The target is a polyketide cyclase from Pseudomonadota, or possibly one domain of it: MSTDSQLEQNKAIVRDFFQKVFVEHEVDAGLLNFRPDYIQHNPMVPTGLEAVRAAFKQGIQNVSTEIKRIIAEGDLVVVHHHFKFDPASLGAAVIDIFRIENGKIAEHWDVMTPVPEKPNNNNSMF

The starting design is a 72-residue minibinder: GEVVLPVNPAEAGRQHRPLKRELLREGLDASLAEAALFNAYMAAFVSGVEAEIVVDRTDDGLRVRIVPRPRR

Predicted structure:
């Protein structure tokens, strides 16, 4: 069972990861927030922290993301953000779910929906 | 025949509309074209190389594949 202080600490871990990687482009420093044996549930991502490190280091110069919401409950942190492959792209709405264990990211899931050019309503995905 | 469309996630914003038009011309509907493009960008991003969308007409319809390109 998590306290309000624990929930804020869990969110801070995930915010630090996002800040270091997507804003500061300090991939190695950001990944210190992860357990080396973290469990990845995105089927496009190979097992292990080295695969994540390699993908970010190769792509980070063009990608960006903007956190829209971050929610914590129990040992989970959920981030709703707008990811872009490059500055001109429409990007995708992304939900990342992280499980925190002993102050580190231990497990990760995500879902992603591309931002369409022609949405069927006038409400943004954000 | 086969139509091969290279994609590069670093140029996704510039490439998106022209590539989508090509996919629509090959017979994909809009939602399938968007899905194919998104998955190709992501496959290229994760692999660190470009990817290709391959559209092939068969006797039974269209076959769409996403293929990462090997490093040179």
């Amino acid at each position: 069972m998590s306290t309000d202080s624990q929930l804020e600490q869990n969110k801070a871990i995930v915010r630090d990861f996002f800040q270091k990687v997507f804003v500061e482009h300090e991939v190695d420093a950001g990944l210190l927030n992860f357990r080396p044996d973290y469990i990845q549930h995105n089927p496009m991502v190979p097992t292990g922290l080295e695969a994540v490190r390699a993908a970010f280091k190769q792509g980070i110069q063009n990608v960006s993301t903007e956190i829209k919401r971050i929610i914590a409950e129990g040992d989970l942190v959920v981030v709703h953000h707008h990811f872009k492959f490059d500055p001109a792209s429409l990007g995708a709405a992304v939900i990342d779910i992280f499980r925190i264990e002993n102050g580190k990211i231990a497990e990760h899931w995500d879902v992603m929906t591309p931002v369409p050019e022609k949405p069927n309503n006038n409400n943004s995905m954000f | 025949g086969e139509v091969v469309l290279p994609v590069n996630p670093a140029e996704a914003g510039r490439q998106h509309r022209p590539l989508k038009r090509e996919l629509l011309r090959e017979g994909l509907d809009a939602s399938l074209a968007e899905a194919a493009l998104f998955n190709a960008y992501m496959a290229a991003f994760v692999s660190g190389v470009e990817a290709e969308i391959v559209v092939d007409r068969t006797d039974d319809g269209l076959r769409v594949r996403i293929v990462p390109r090997p490093r040179r």

The binder's second helix lays F38, Y41, M42 and F45 across a largely hydrophobic patch around the target's F85. Nearby, a binder loop forms backbone hydrogen bonds to target D86, while R17 and K20 in the binder's first helix make salt bridges with target E117.

Every structure and change in binding here comes from computation, not experiment. Each candidate is made from, and compared with, the best design so far, called the reference.

## Candidate 1: Loop and first helix

What happens with A12I in the binder's loop and H16Q in its first helix?

Result: Predicted binding is reduced, and the starting design remains the reference. A12 had a backbone hydrogen bond to target D86, while H16 had no consistent partner. The candidate cannot be placed reliably on the target, so the cause is unclear.

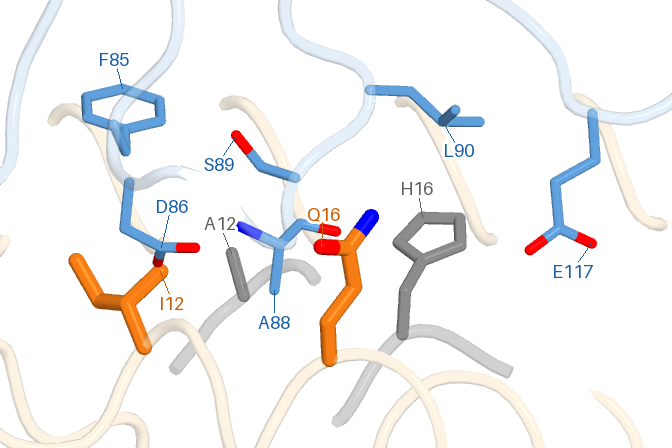
A12I and H16Q near target F85, D86 and S89, with old side chains gray, new ones orange and target residues blue. In every panel, a dashed line is a polar contact in that particular model; a bond that most other predictions lack is treated as absent in the text.

## Candidate 2: Two larger side chains

Is there room for G13M in the loop and A43I in the second helix?

Result: This is expected to be a weaker binder and is set aside. G13 bonded through its backbone to target D86, and A43 only grazed target M44. The loop may need glycine's flexibility, but with two mutations and no dependable model of the complex, that is a guess.

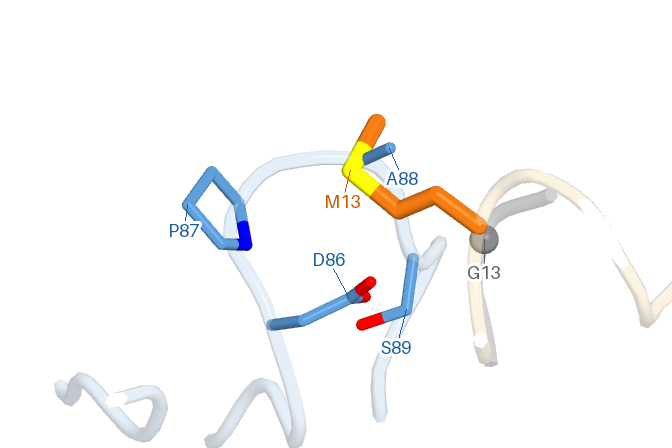
G13M, laid onto the earlier design's pose, beside target D86, P87, A88 and S89.

## Candidate 3: Three polar residues

What do G1R at the N-terminus, E22R in the first helix and S31N in the second do together?

Result: They are predicted to boost binding, and all three enter the reference. Unlike serine, N31 rests against target P116 and K118 and hydrogen-bonds to the backbone of E117 and K118. Binder positions 1 and 22 make no lasting contact before or after, so the new amide is the likeliest contributor, though it is not tested alone.

The binder also shifts. Its H16 reaches target S89 and its E34 bonds to the backbone of target L90, while R17 loses its salt bridge.

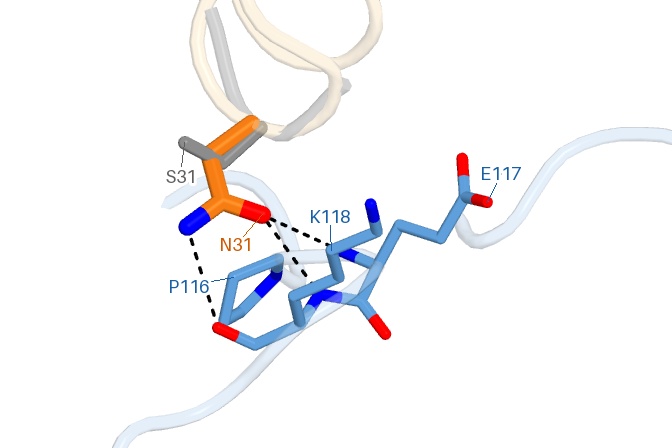
S31N beside target P116, E117 and K118, with the old binder laid onto the new pose.

## Candidate 4: Redistributing aromatics

How does the binder fare with A10F, H16Y and F45Q?

Result: Predicted binding falls, so the reference stands. F10 in the loop meets target Q58, and Y16 adds contacts with target F85 and D86. But F45 sat against target A55, F56, G59 and F85, whereas Q45 only skims the surface. Putting a polar amide on this hydrophobic patch plausibly outweighs the gains.

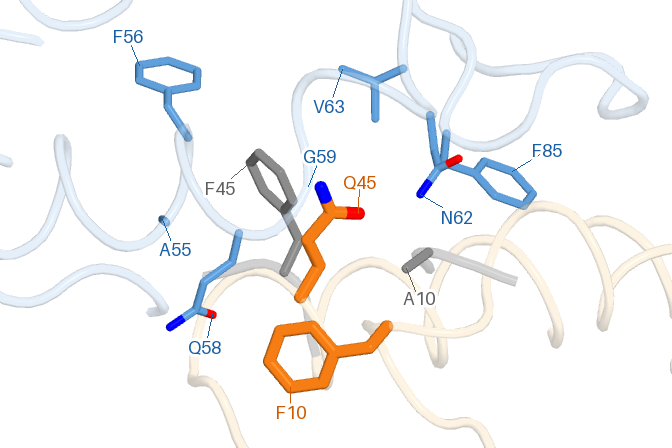
F45Q and A10F with target A55, F56, Q58, N62 and F85.

## Candidate 5: Trading polarity

What if H16Y comes with E11L in the loop and V46S in the second helix?

Result: Predicted binding is essentially unchanged, and none of the three is kept. Binder position 11 stays uninvolved, and Y16 again reaches target F85 and D86. S46 trades valine's packing against target M44 and V45 for a hydrogen bond to the M44 backbone, while binder M42 and F45 lose target F85. Gains and losses may cancel.

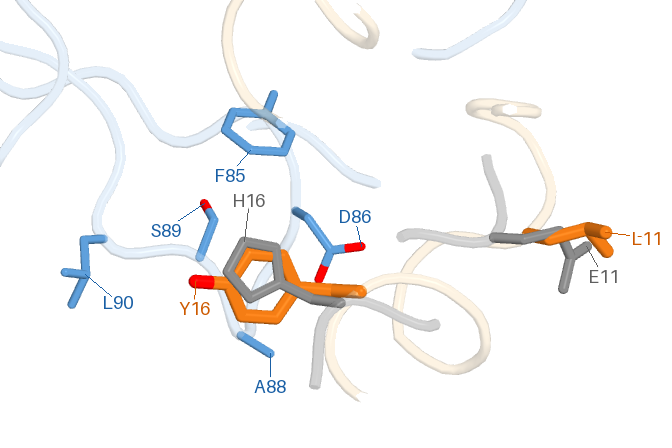
H16Y and E11L with target F85, D86, A88 and S89.

## Candidate 6: Along the second helix

How do E34D, A35I and Y41H affect the interface?

Result: The trio is predicted to diminish binding and is dropped. The shorter D34 gives up the hydrogen bond to target L90 and bonds to the backbone of target E117, close to that residue's own negative charge. I35 loses alanine's contact with target P114, while H41 still touches target F85. Charge repulsion and lost packing could both contribute.

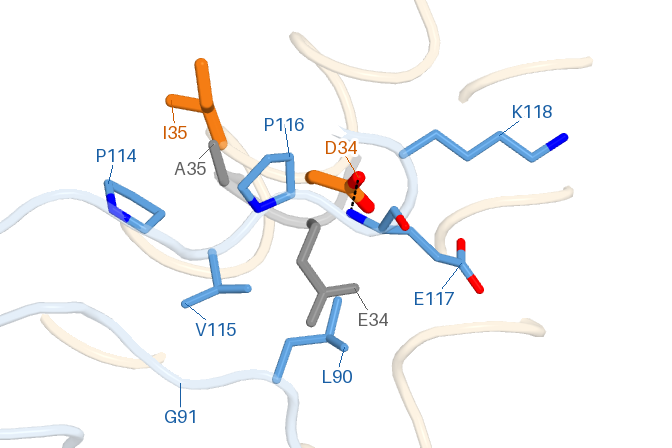
E34D and A35I near target L90, P114, P116 and E117.

## Candidate 7: Aromatic bulk

What comes of enlarging two second-helix residues with Y41W and V46F?

Result: Predicted binding improves, making this the reference. W41 lies against target F85, as tyrosine did. Where valine touched target M44 and V45, F46 spans target V45 and A55, and binder F45 gains target V63. Fuller coverage of the hydrophobic surface is a likely reason, though this pair alone cannot show which mutation matters.

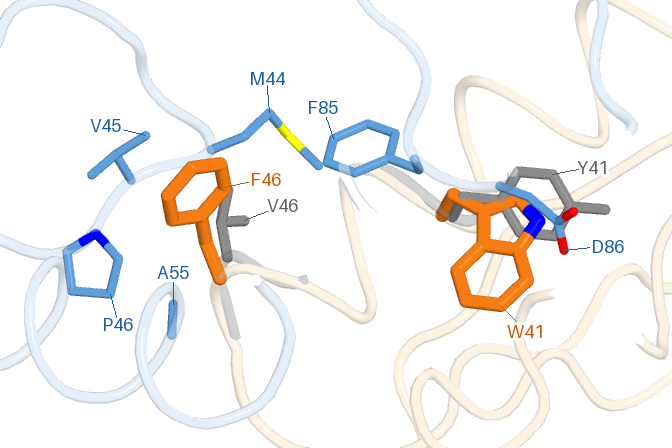
V46F and Y41W with target M44, V45, A55 and F85.

## Candidate 8: Revisiting position 41

What does the reversal W41Y do by itself?

Result: It is expected to give a stronger binder and is carried forward. Tyrosine keeps the contact with target F85 and adds packing and a hydrogen bond with target D86, which suggests that a polar-tipped ring suits this spot. The new reference differs from candidate 3 only by V46F, so that mutation earns the credit for the gain between them.

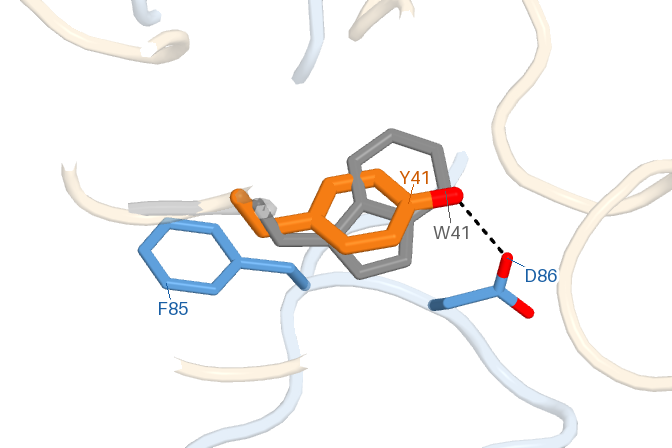
W41Y beside target F85 and D86.

## Candidate 9: Branched side chains

How does the second helix respond to E34T and F38I?

Result: Predicted binding is sharply reduced, and neither is kept. E34 bonded to the backbone of target L90, and F38 covered target F85, G91, A92, M112 and P114. No reliable bound arrangement emerges for the candidate. Shorter, beta-branched residues might miss those partners or unsettle the helix.

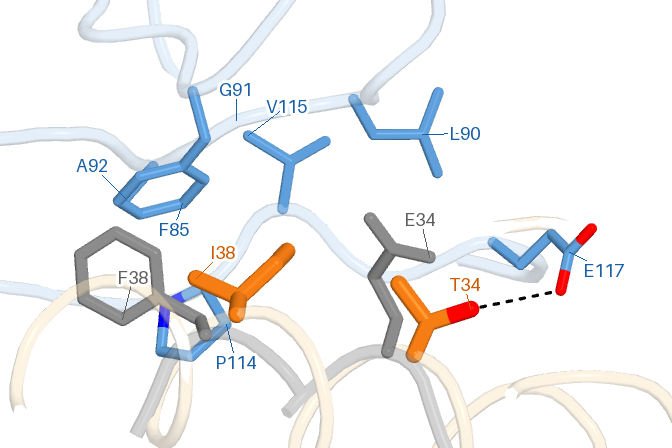
F38I and E34T with target F85, L90, A92 and P114.

## Candidate 10: A charge reversal

What is the effect of K20E in the first helix?

Result: This mutation is predicted to diminish binding, leaving the reference in place. Lysine formed a salt bridge with target E117, whereas glutamate puts a second negative charge beside it. Binder E34 now sits near E117 too, so attraction has probably become repulsion.

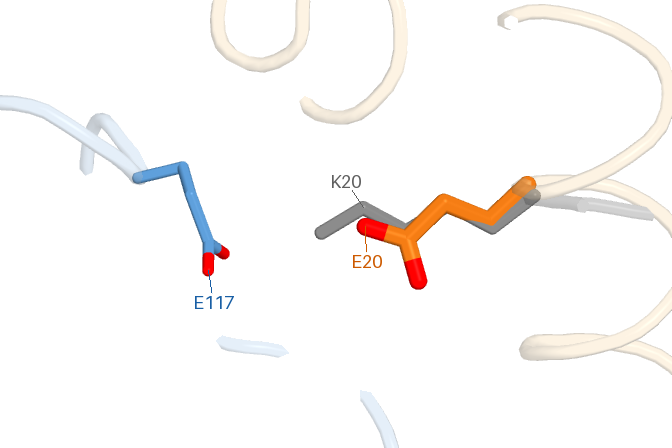
K20E beside target E117.

## Candidate 11: Both ends of the second helix

What follows from pairing N31D with F45M?

Result: The candidate is expected to be a much weaker binder and is discarded. D31 retains the backbone hydrogen bonds but stops packing against target K118, and it brings an acid near target E117. M45 keeps some of phenylalanine's partners but misses target G59 and V63. Either mutation, or both, could account for the drop.

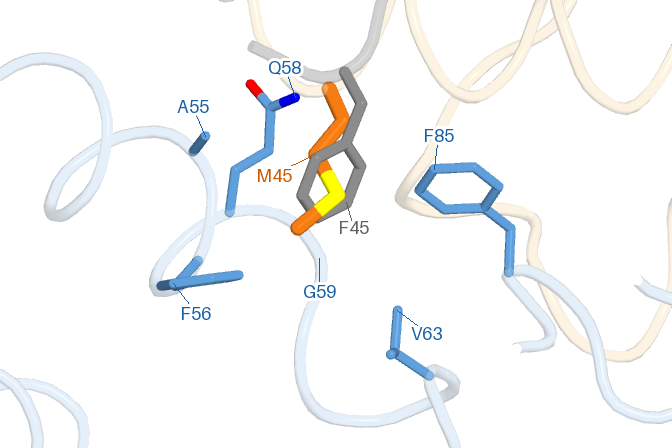
F45M with target A55, F56, G59, V63 and F85.

## Candidate 12: Length and a hydroxyl

Where do A30L, E34D and F46Y take the second helix?

Result: They are predicted to diminish binding greatly, so the reference holds. L30 adds target K118 to alanine's contact with E117, but D34 again loses target L90 and lies near the charge of target E117. Y46 moves off target A55 and F56 toward M44, perhaps because its hydroxyl suits that patch poorly. Their individual costs cannot be separated.

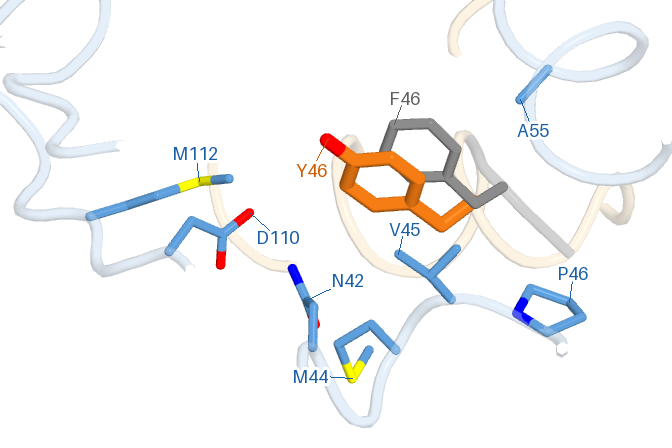
F46Y near target M44, V45, P46 and A55.

## Candidate 13: Proline in the loop

Does A12P change anything?

Result: Predicted binding is reduced, and alanine stays. In the reference, A12 touches target N62 and D86 and makes a backbone hydrogen bond to N62. P12 keeps only the packing against N62. Proline has no backbone NH and restricts the loop's shape, either of which could explain the loss.

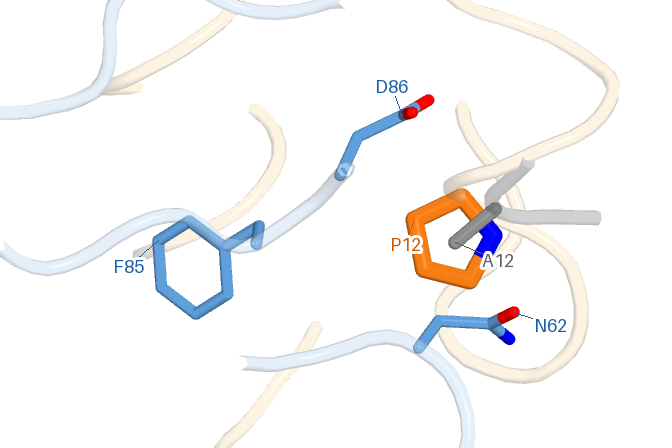
A12P beside target N62, F85 and D86.

## Candidate 14: Beyond the helices

What about V49P, in the loop after the second helix, with G61R in the binder's third strand?

Result: Predicted binding is improved, and both join the reference. Neither original residue engaged the target consistently; now P49 just brushes target Q58, and R61 has no regular partner. Elsewhere, binder Q15 gains a hydrogen bond to target D86 as Y41 loses its own, and binder F46 trades target F56 for P46. These contacts do not clearly explain the gain.

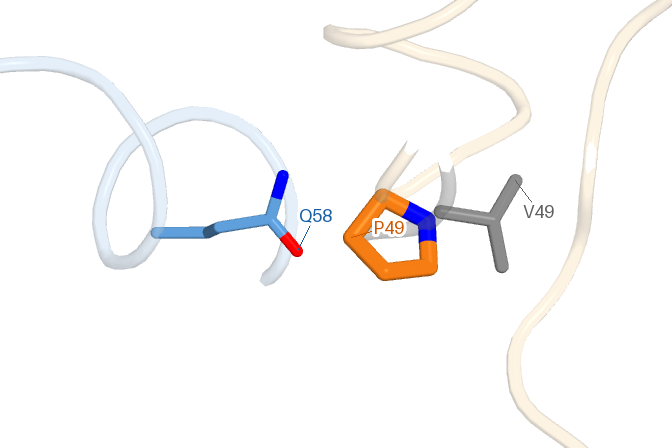
V49P near target Q58, with the old binder laid onto the new pose.

## Candidate 15: One mutation in each helix

How do Q15I and F45W compare with the reference?

Result: They are expected to make a weaker binder and are not adopted. I15 loses glutamine's hydrogen bond to target D86. W45 reaches target F83 and bonds to the backbone of target A55 and Q58, but leaves target G59 and V63. The new contacts apparently fail to make up for the lost ones.

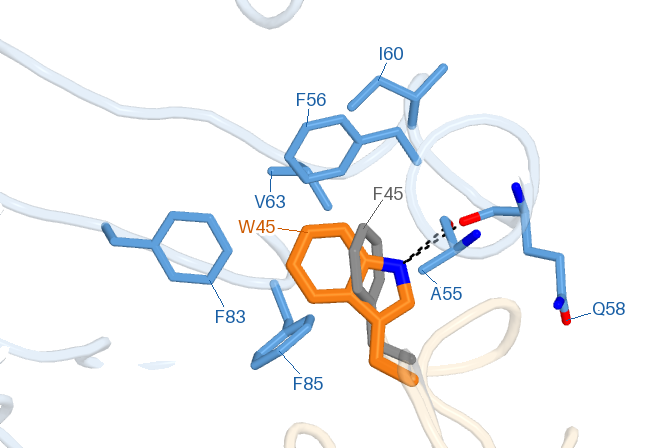
F45W among target A55, F56, Q58, F83 and F85.

## Candidate 16: One larger, one smaller

What happens when N31W accompanies M42S in the second helix?

Result: Predicted binding falls steeply, and the reference is retained. W31 touches only target P116, without asparagine's backbone hydrogen bonds. M42 nestled against target M44, F85 and M112, whereas serine scarcely reaches the first two. The binder shifts, plausibly because two anchors loosen at once.

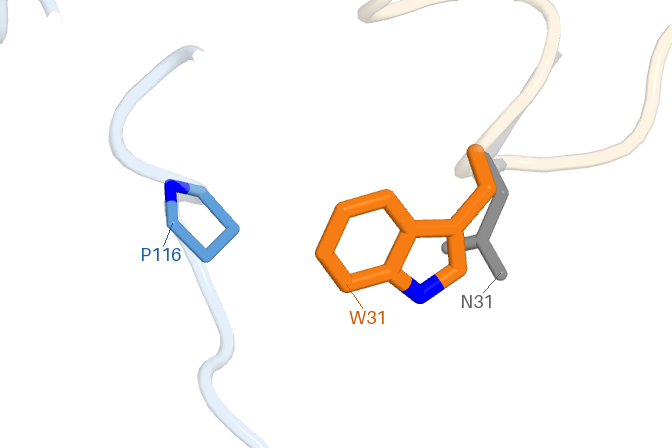
N31W beside target P116, with the old binder laid onto the new pose.

## What this target wants

The best design is candidate 14: REVVLPVNPAEAGRQHRPLKRRLLREGLDANLAEAALFNAYMAAFFSGPEAEIVVDRTDDRLRVRIVPRPRR

It carries G1R, E22R, S31N, V46F, V49P and G61R. It is expected to be a much stronger binder than the starting design, and its interface is modelled with confidence.

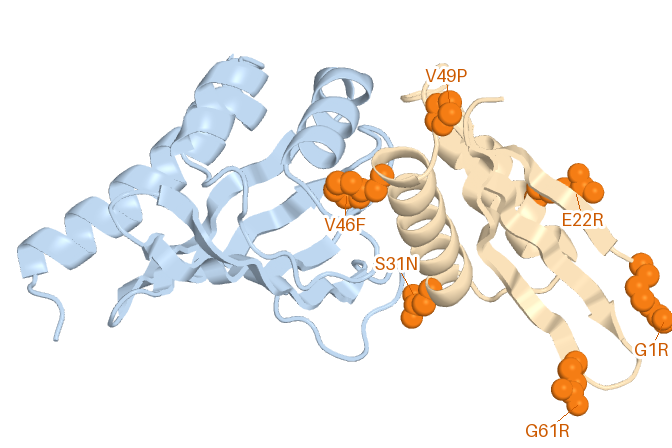
The final complex, with the target pale blue, the binder pale orange and side chains that differ from the start as orange spheres.

The predictions favor a hydrophobic face on the binder's second helix, with F38, M42, F45 and F46 gathered around target F85. Single-mutation comparisons support phenylalanine over valine at binder position 46, and tyrosine over tryptophan at 41.

Around that core, they favor polar residues of suitable reach and charge: binder N31 for the backbone of target E117 and K118, binder E34 for the backbone of target L90, and a positive K20 opposite target E117. Small residues appear to suit loop positions 12 and 13.

They argue against glutamate at binder position 20 and proline at 12. Shortening E34 or replacing N31, F38, M42 or F45 also looks unfavorable, although that evidence comes only from combined mutations.